Side-chain replacements in a nanobody modelled against a Eubacteriales protein

The target was a nucleotidyltransferase domain-containing protein from Eubacteriales, possibly a single domain of it.

Target sequence: MKETGIKPIVLNEIVDFAVKYGLEMVILFGSRAKGSYQRASDIDLAVEGGDIDKFAVAMEEETSTLLKFDVLK

Starting nanobody, numbered sequentially along the chain: EVQLVESGGGLVQAGGSLRLSCAASGSISKYIESRWYRQAPGKQRELVASIDSDGSTKYVDSVKGRFTISRDNAENTLYLQMNSLKPEDTAVYYCWDEIEGDNPAFYWGQGTQVTVSS

Co-folded model of the target and the binder:
Amino acid sequence: MKETGIKPIVLNEIVDFAVKYGLEMVILFGSRAKGSYQRASDIDLAVEGGDIDKFAVAMEEETSTLLKFDVLK
Amino acid sequence: EVQLVESGGGLVQAGGSLRLSCAASGSISKYIESRWYRQAPGKQRELVASIDSDGSTKYVDSVKGRFTISRDNAENTLYLQMNSLKPEDTAVYYCWDEIEGDNPAFYWGQGTQVTVSS
């Protein structure tokens, strides 16, 4: 909805892995949430519930982007 | 912060009906989209139905004509009416909400079991 610079396929992957690992909440924050990001800016996610450690590993290893994820509880 | 709680699952014979509810608590400014997912044993979780902010709905082909998604904004509750149930509809059903705000956010419920016996 808000311009974040995250490709739709990557957004879908975030949702799919959050479901897989049983997360209850995912919130985008940081420069991409504010619309002040640069092309190489990290994807900053605040998360709650489920197996956050496995979710974070999946974000780094199994998504279609080379951008770095910063996953915080 | 929003919490989603599903209810209405249970055991039902084939051909029967169930209505699932997903109550949202917390401060809800505006729903962007809501979805029901399901996950059968040994299978990947799949999208079942969605409803957007305009009330437009979509369904996976296997449930079209049998299931109806709806939302009551006054009660902050998402529904899935399931008619003509089949054994292959057996799964844990999860609700999902995308809520408008300064930060894009997604919320999931914990799931409710639906079991359809032949």
């Amino acid at each position: 909805m808000k311009e974040t610079g995250i490709k739709p396929i990557v957004l879908n992957e975030i949702v799919d892995f959050a479901v897989k690992y049983g997360l209850e909440m995912v919130i985008l924050f940081g420069s991409r949430a504010k619309g002040s990001y640069q092309r190489a800016s990290d994807i900053d996610l605040a998360v709650e519930g489920g197996d956050i450690d496995k979710f974070a590993v999946a974000m780094e290893e199994e998504t279609s982007t080379l951008l770095k994820f910063d996953v915080l509880k | 912060e929003v919490q989603l709680v599903e209810s209405g699952g249970g055991l039902v014979q084939a051909g029967g009906s169930l209505r699932l509810s997903c109550a949202a608590s917390g401060s809800i400014s505006k729903y962007i989209e809501s979805r029901w997912y399901r996950q059968a044993p040994g299978k990947q979780r799949e999208l079942v139905a969605s409803i957007d902010s305009d009330g437009s709905t979509k369904y996976v082909d296997s449930v079209k004509g049998r299931f109806t998604i709806s939302r009551d904004n006054a009660e902050n509750t998402l529904y899935l009416q399931m008619n003509s149930l089949k054994p292959e509809d057996t799964a844990v059903y999860y609700c999902w909400d995308e809520i408008e705000g300064d930060n894009p956010a997604f919320y999931w419920g914990q799931g409710t079991q639906v079991t359809v016996s032949s």

Binding was never measured, and every structure and outcome described here is a computed prediction.

The first mutant carried Phe106→Tyr in the nanobody's CDR3 loop and ranked lower than the starting design, its parent. Phe106 had rested against target Val15 and Val26 and formed a backbone hydrogen bond with Val26. Tyrosine adds a polar hydroxyl beside these nonpolar residues, but the mutant could not be placed reliably on the target, so the cause remained uncertain.

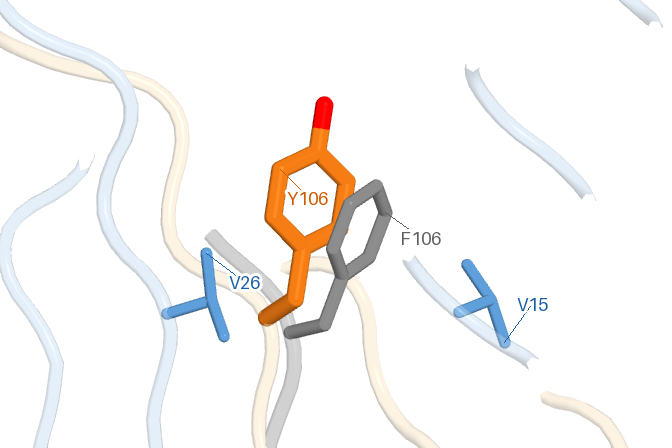
Phe106→Tyr beside target Val15 and Val26, with the old side chain in gray, the new one in orange and target residues in blue. The close-ups each come from a single predicted structure, whose polar contacts are dashed; the text counts only contacts that most of the models share.

At the next CDR3 position, Tyr107→Trp came out behind in the prediction. Tyr107 had lain against Met25, on a target strand. No dependable binding mode emerged with tryptophan, which suggested that a larger ring was a poor way to cover this methionine.

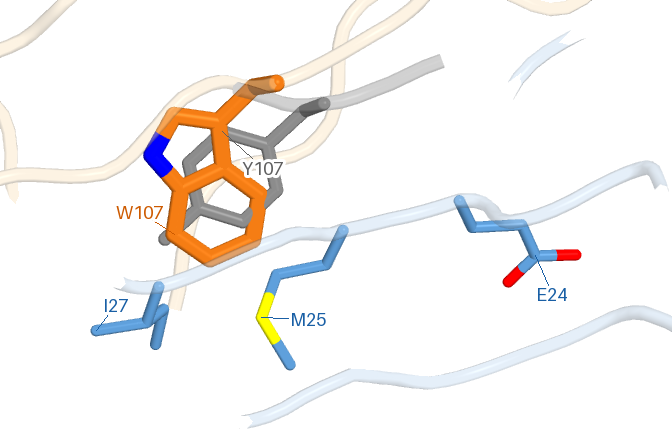
Tyr107→Trp with target Glu24, Met25 and Ile27.

The CDR3 double mutant Ala105→Val and Phe106→Leu was strongly disfavored by the calculation. In the parent, Ala105 met target Ile27 while Phe106 covered Val15 and Val26. Both replacements kept hydrophobic character but changed shape, adding bulk at one position and removing a ring at the other. The complex was poorly defined, and their effects could not be separated.

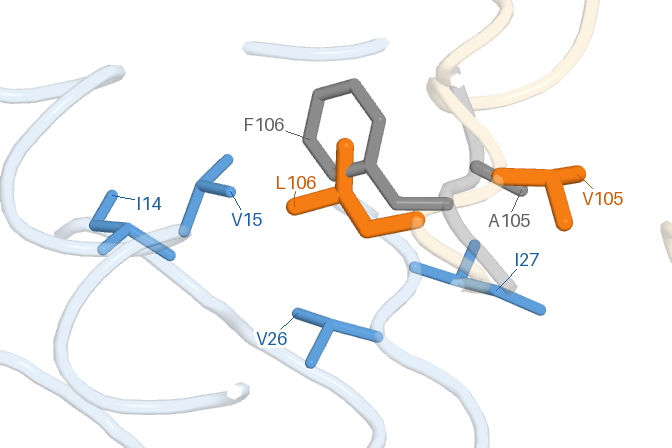
Ala105→Val and Phe106→Leu with target Ile14, Val15, Val26 and Ile27.

Pairing Asp102→Trp with Phe106→Met, again in CDR3, gave a mutant that underperformed in silico. Asp102 had made a backbone hydrogen bond to target Lys2, and Phe106 had supplied a rigid ring to the valine patch. The mutant exchanged a charge for a bulky aromatic and that ring for a flexible chain. Its position on the target was uncertain, and either change could have been responsible.

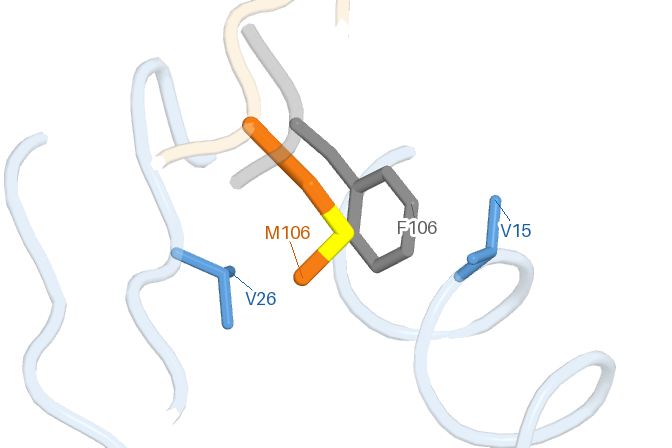
Phe106→Met with target Val15 and Val26.

With Tyr107→Asp, the modelled interface deteriorated sharply. The ring that had met target Met25 gave way to a short carboxylate, and no reliable arrangement was found. A negative charge is probably a poor partner for methionine, particularly with the acidic target Glu24 nearby.

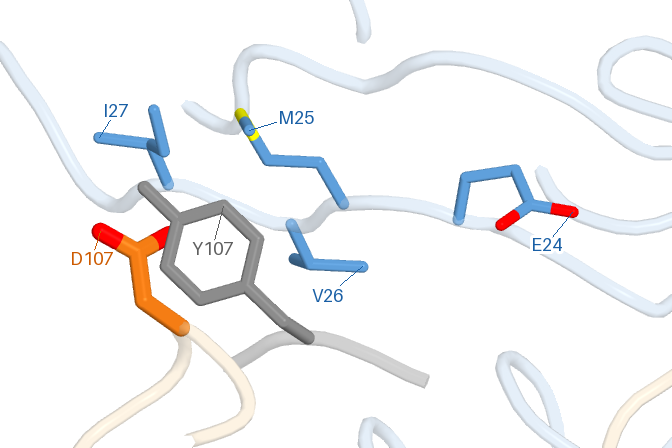
Tyr107→Asp with target Glu24, Met25, Val26 and Ile27.

Tyr107→Ser ranked lower than the parent. Serine is uncharged, but it is small and polar and offers little surface to replace the tyrosine's contact with target Met25. This mutant also lacked a well-defined complex, so the explanation was only an inference.

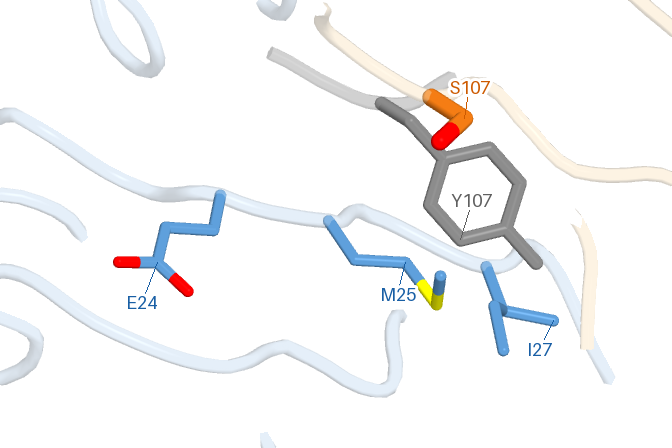
Tyr107→Ser with target Glu24, Met25 and Ile27.

Tyr107→Ile came out far ahead in the prediction and became the parent. Isoleucine touched target Met25 as tyrosine had, while the backbone bond from nanobody Asp102 to target Lys2 disappeared. The contacts alone did not account for so large a gain. Isoleucine is hydrophobic and β-branched, however, and such residues favor an extended backbone. It may have steadied the stretch of CDR3 that pairs with the target strand.

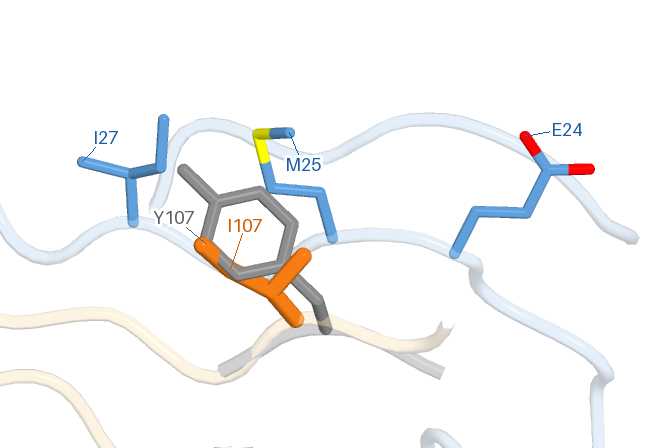
Tyr107→Ile with target Glu24, Met25 and Ile27.

On this parent, Phe106→Arg ranked much lower. The phenylalanine now lay against target Ile14 as well as Val15 and Val26, whereas the arginine mutant had no trustworthy placement. Burying a positive charge among these aliphatic side chains would be expected to be costly.

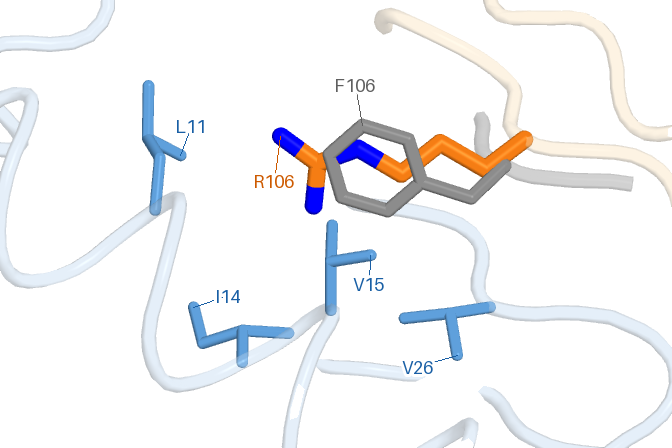
Phe106→Arg, overlaid on the parent's pose, with target Leu11, Ile14, Val15 and Val26.

Phe106→Tyr, now made alongside Ile107, left the ranking essentially unchanged and was not adopted. Tyrosine kept the contacts with target Val15 and Val26 and the backbone bond to Val26, although it no longer reached Ile14. The same replacement had been disfavored in the starting design, so tolerance of the hydroxyl apparently depended on the rest of the loop.

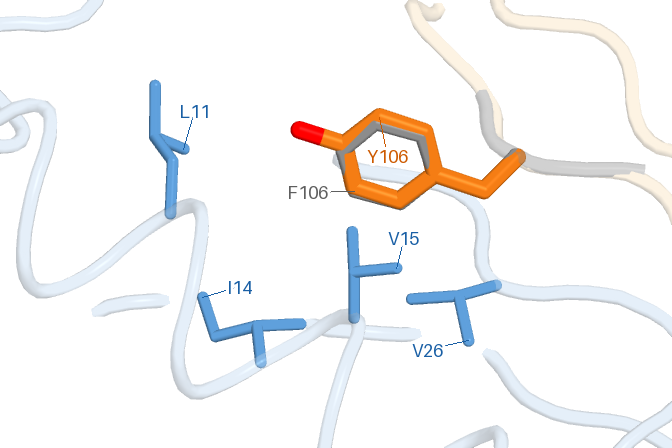
Phe106→Tyr with target Leu11, Ile14, Val15 and Val26.

The calculation strongly disfavored Phe106→Val. Valine preserved the backbone bond and side-chain contact with target Val26 but lost Ile14 and Val15. Strand pairing was evidently not enough at this position, where the side chain seemed to need the reach to meet the target helix as well.

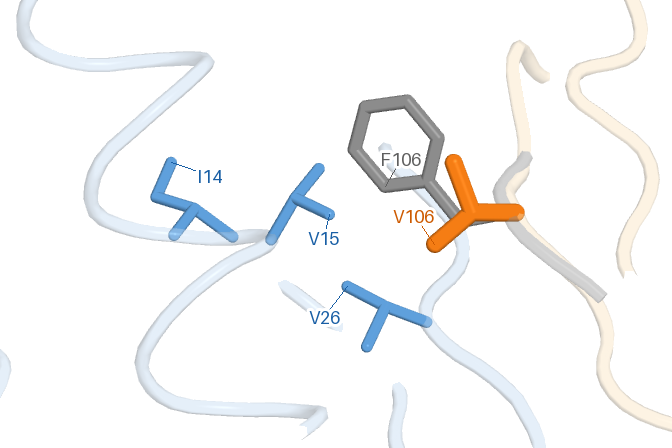
Phe106→Val with target Ile14, Val15 and Val26.

A mutant combining Arg35→Tyr in CDR1 with Ile107→Val in CDR3 underperformed by a wide margin in silico. Arg35 had only grazed target Val15, and Ile107 had rested on Met25. One replacement swapped a flexible, charged side chain for a ring, and the other removed a methyl group. No convincing complex was obtained, and this mutant alone could not show which mattered.

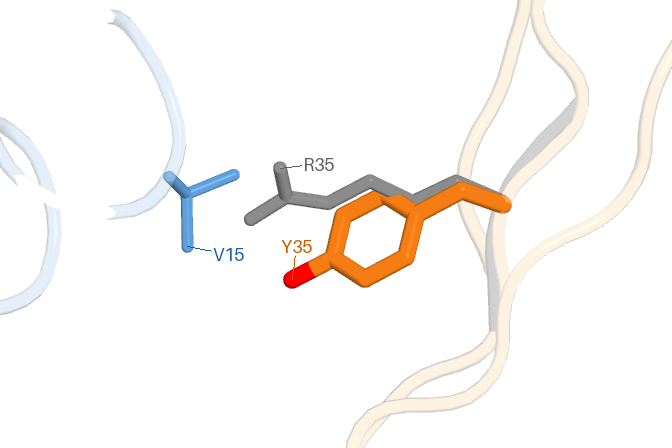
Arg35→Tyr, overlaid on the parent's pose, with target Val15.

Ile107→Val by itself ranked about level with the parent, which was retained. Valine maintained the contact with target Met25, consistent with a preference for a β-branched hydrophobic residue here. The preceding loss therefore pointed to Arg35→Tyr, alone or in combination, although the arginine's marginal contact did not explain it.

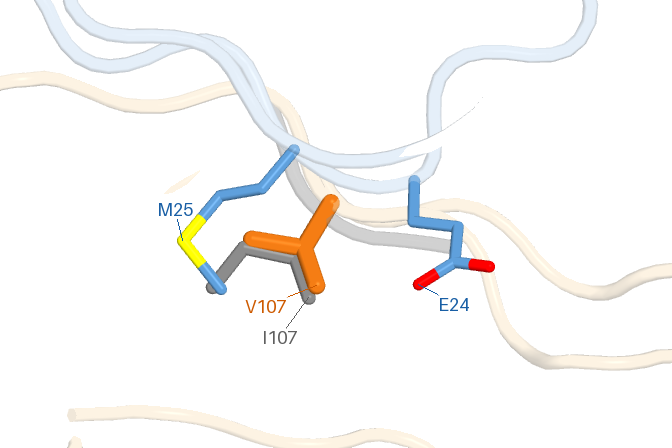
Ile107→Val with target Glu24 and Met25.

Asn103→Thr together with Ile107→Asn, both in CDR3, fell far behind in the prediction. Asn103 had touched target Ile27 and hydrogen-bonded to the backbone of Leu28, and Ile107 had covered Met25. The mutant could not be positioned with any certainty. A polar residue at 107 had been unfavorable with aspartate and serine too, but the threonine may also have contributed.

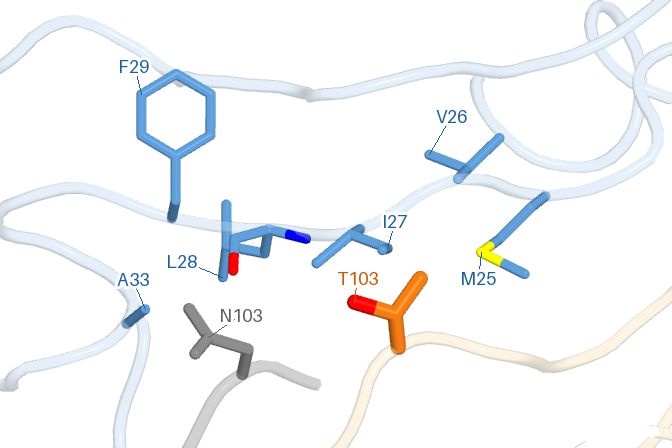
Asn103→Thr, overlaid on the parent's pose, with target Met25, Val26, Ile27, Leu28, Phe29 and Ala33.

Phe106→Leu, made singly, caused the modelled interface to deteriorate markedly. Leucine still met target Val15 and Val26 and kept the backbone bond, losing only Ile14. Tyrosine had lost that same contact without penalty on this parent, so the difference more plausibly lay in how well a flat aromatic ring filled the site.

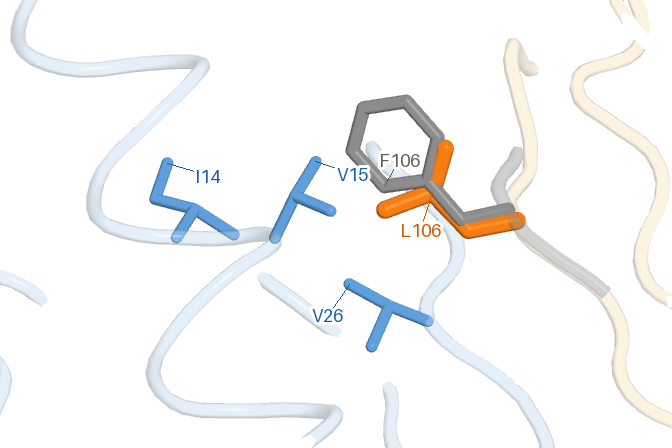
Phe106→Leu with target Ile14, Val15 and Val26.

In CDR1, Ser29→Gly outperformed the parent in silico and was carried forward. Neither residue made a persistent contact with the target, but a hydrogen bond appeared between nanobody Glu100 and the backbone of target Met1. Glycine allows backbone conformations that are difficult for serine and may have let the neighboring loops settle differently. Any such effect was indirect.

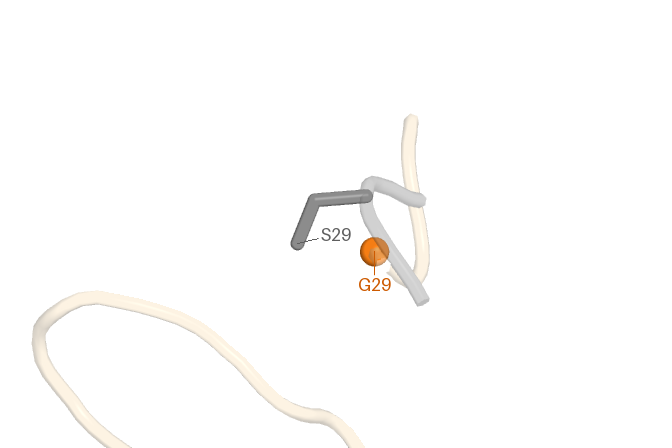
Ser29→Gly, with no target residue close enough to be drawn.

The CDR3 replacements Asn103→Met and Ala105→Phe together ranked far lower. Both new side chains touched target Ile27, as the old ones had, but methionine could not reproduce the asparagine's hydrogen bond to the Leu28 backbone. Loss of that bond or crowding by two larger residues could have been the cause. The added hydrophobic bulk brought no new target partner.

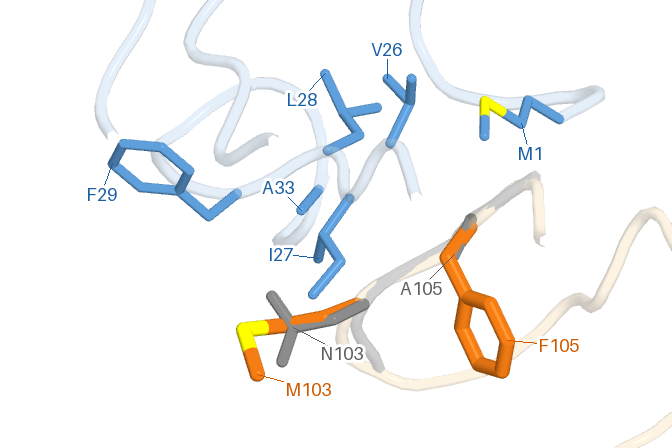
Asn103→Met and Ala105→Phe with target Met1, Val26, Ile27, Leu28, Phe29 and Ala33.

Tyr31→Ile in CDR1 and Pro104→Ile in CDR3 were jointly favored by the calculation, and this mutant became the parent. Position 31 had no stable target contact before or after. Pro104 had touched target Met1 and Ala33, whereas Ile104 lay against Lys2 and Leu28 and retained the backbone bond to Leu28. Elsewhere, nanobody Asp102 regained its backbone bond to Lys2, Asn103 reached target Phe29, and framework Trp108 met Met25.

Hydrogen bonds from nanobody Glu98 and Glu100 to the Met1 backbone were lost, as was the bond from Asn103 to Leu28, so none of these was indispensable. Isoleucine may suit the extended backbone and the neighboring leucine better than proline does, but neither replacement was tested alone and the gain belonged to the pair.

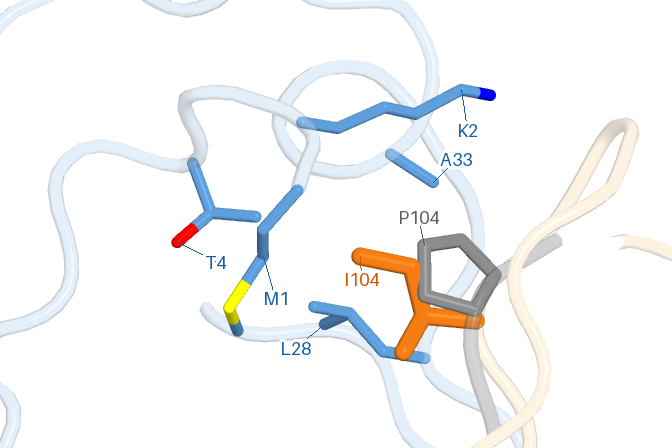
Pro104→Ile with target Met1, Lys2, Thr4, Leu28 and Ala33.

Ile32→Thr in CDR1 made no appreciable difference to the ranking and was not kept. Isoleucine had only brushed target Met1, and threonine made no lasting contact, while nanobody Ile104 came to touch Met1. This peripheral position appeared to tolerate a smaller, more polar residue.

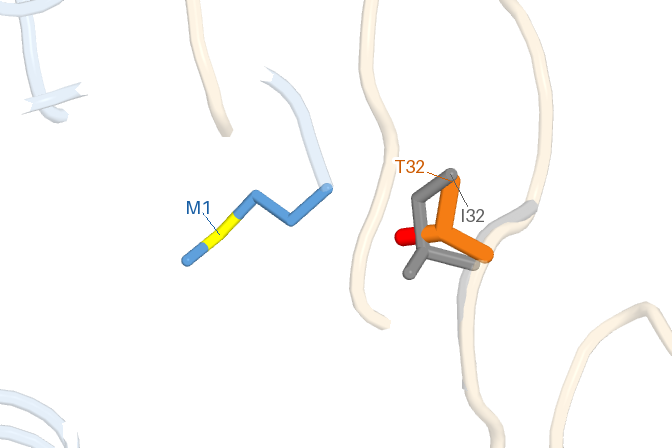
Ile32→Thr with target Met1.

The best design overall carried Ser29→Gly, Tyr31→Ile, Pro104→Ile and Tyr107→Ile. It ranked far higher than the starting nanobody, and its interface was predicted with confidence.

Final sequence: EVQLVESGGGLVQAGGSLRLSCAASGSIGKIIESRWYRQAPGKQRELVASIDSDGSTKYVDSVKGRFTISRDNAENTLYLQMNSLKPEDTAVYYCWDEIEGDNIAFIWGQGTQVTVSS

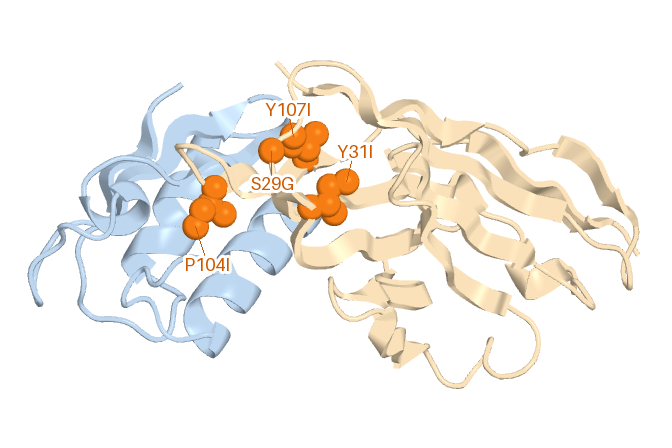
The final complex, with the target in pale blue, the nanobody in pale orange and side chains that differ from the start as orange spheres.

Overall, the predictions favored an extended CDR3 running along the target strand, with backbone hydrogen bonds from nanobody Ile104, Phe106 and Trp108 to target Leu28, Val26 and Glu24, respectively. Trp108 also covered target Ala18, Val19 and the adjoining strand, while nanobody Tyr37 and Arg45 met Val19 and Trp96 met Val15. These supporting residues were never varied. Nanobody residues 100 to 102 hydrogen-bonded to target Lys2, and Asn103 lay against Ile27 and Phe29.

The clearest preferences were for an aromatic ring at nanobody position 106, most consistently phenylalanine, and a β-branched hydrophobic residue at 107. Ile107 had no steady target contact in the final model, which suggested that it served partly to shape the loop. Gly29 was favored, as were Ile31 and Ile104 as a pair. The calculations argued against charged or aliphatic residues at 106 and against tryptophan or small polar or acidic residues at 107. Mutants that altered Arg35 or Asn103 or enlarged Ala105 were also disfavored, although each of those changes was seen only in combination with another.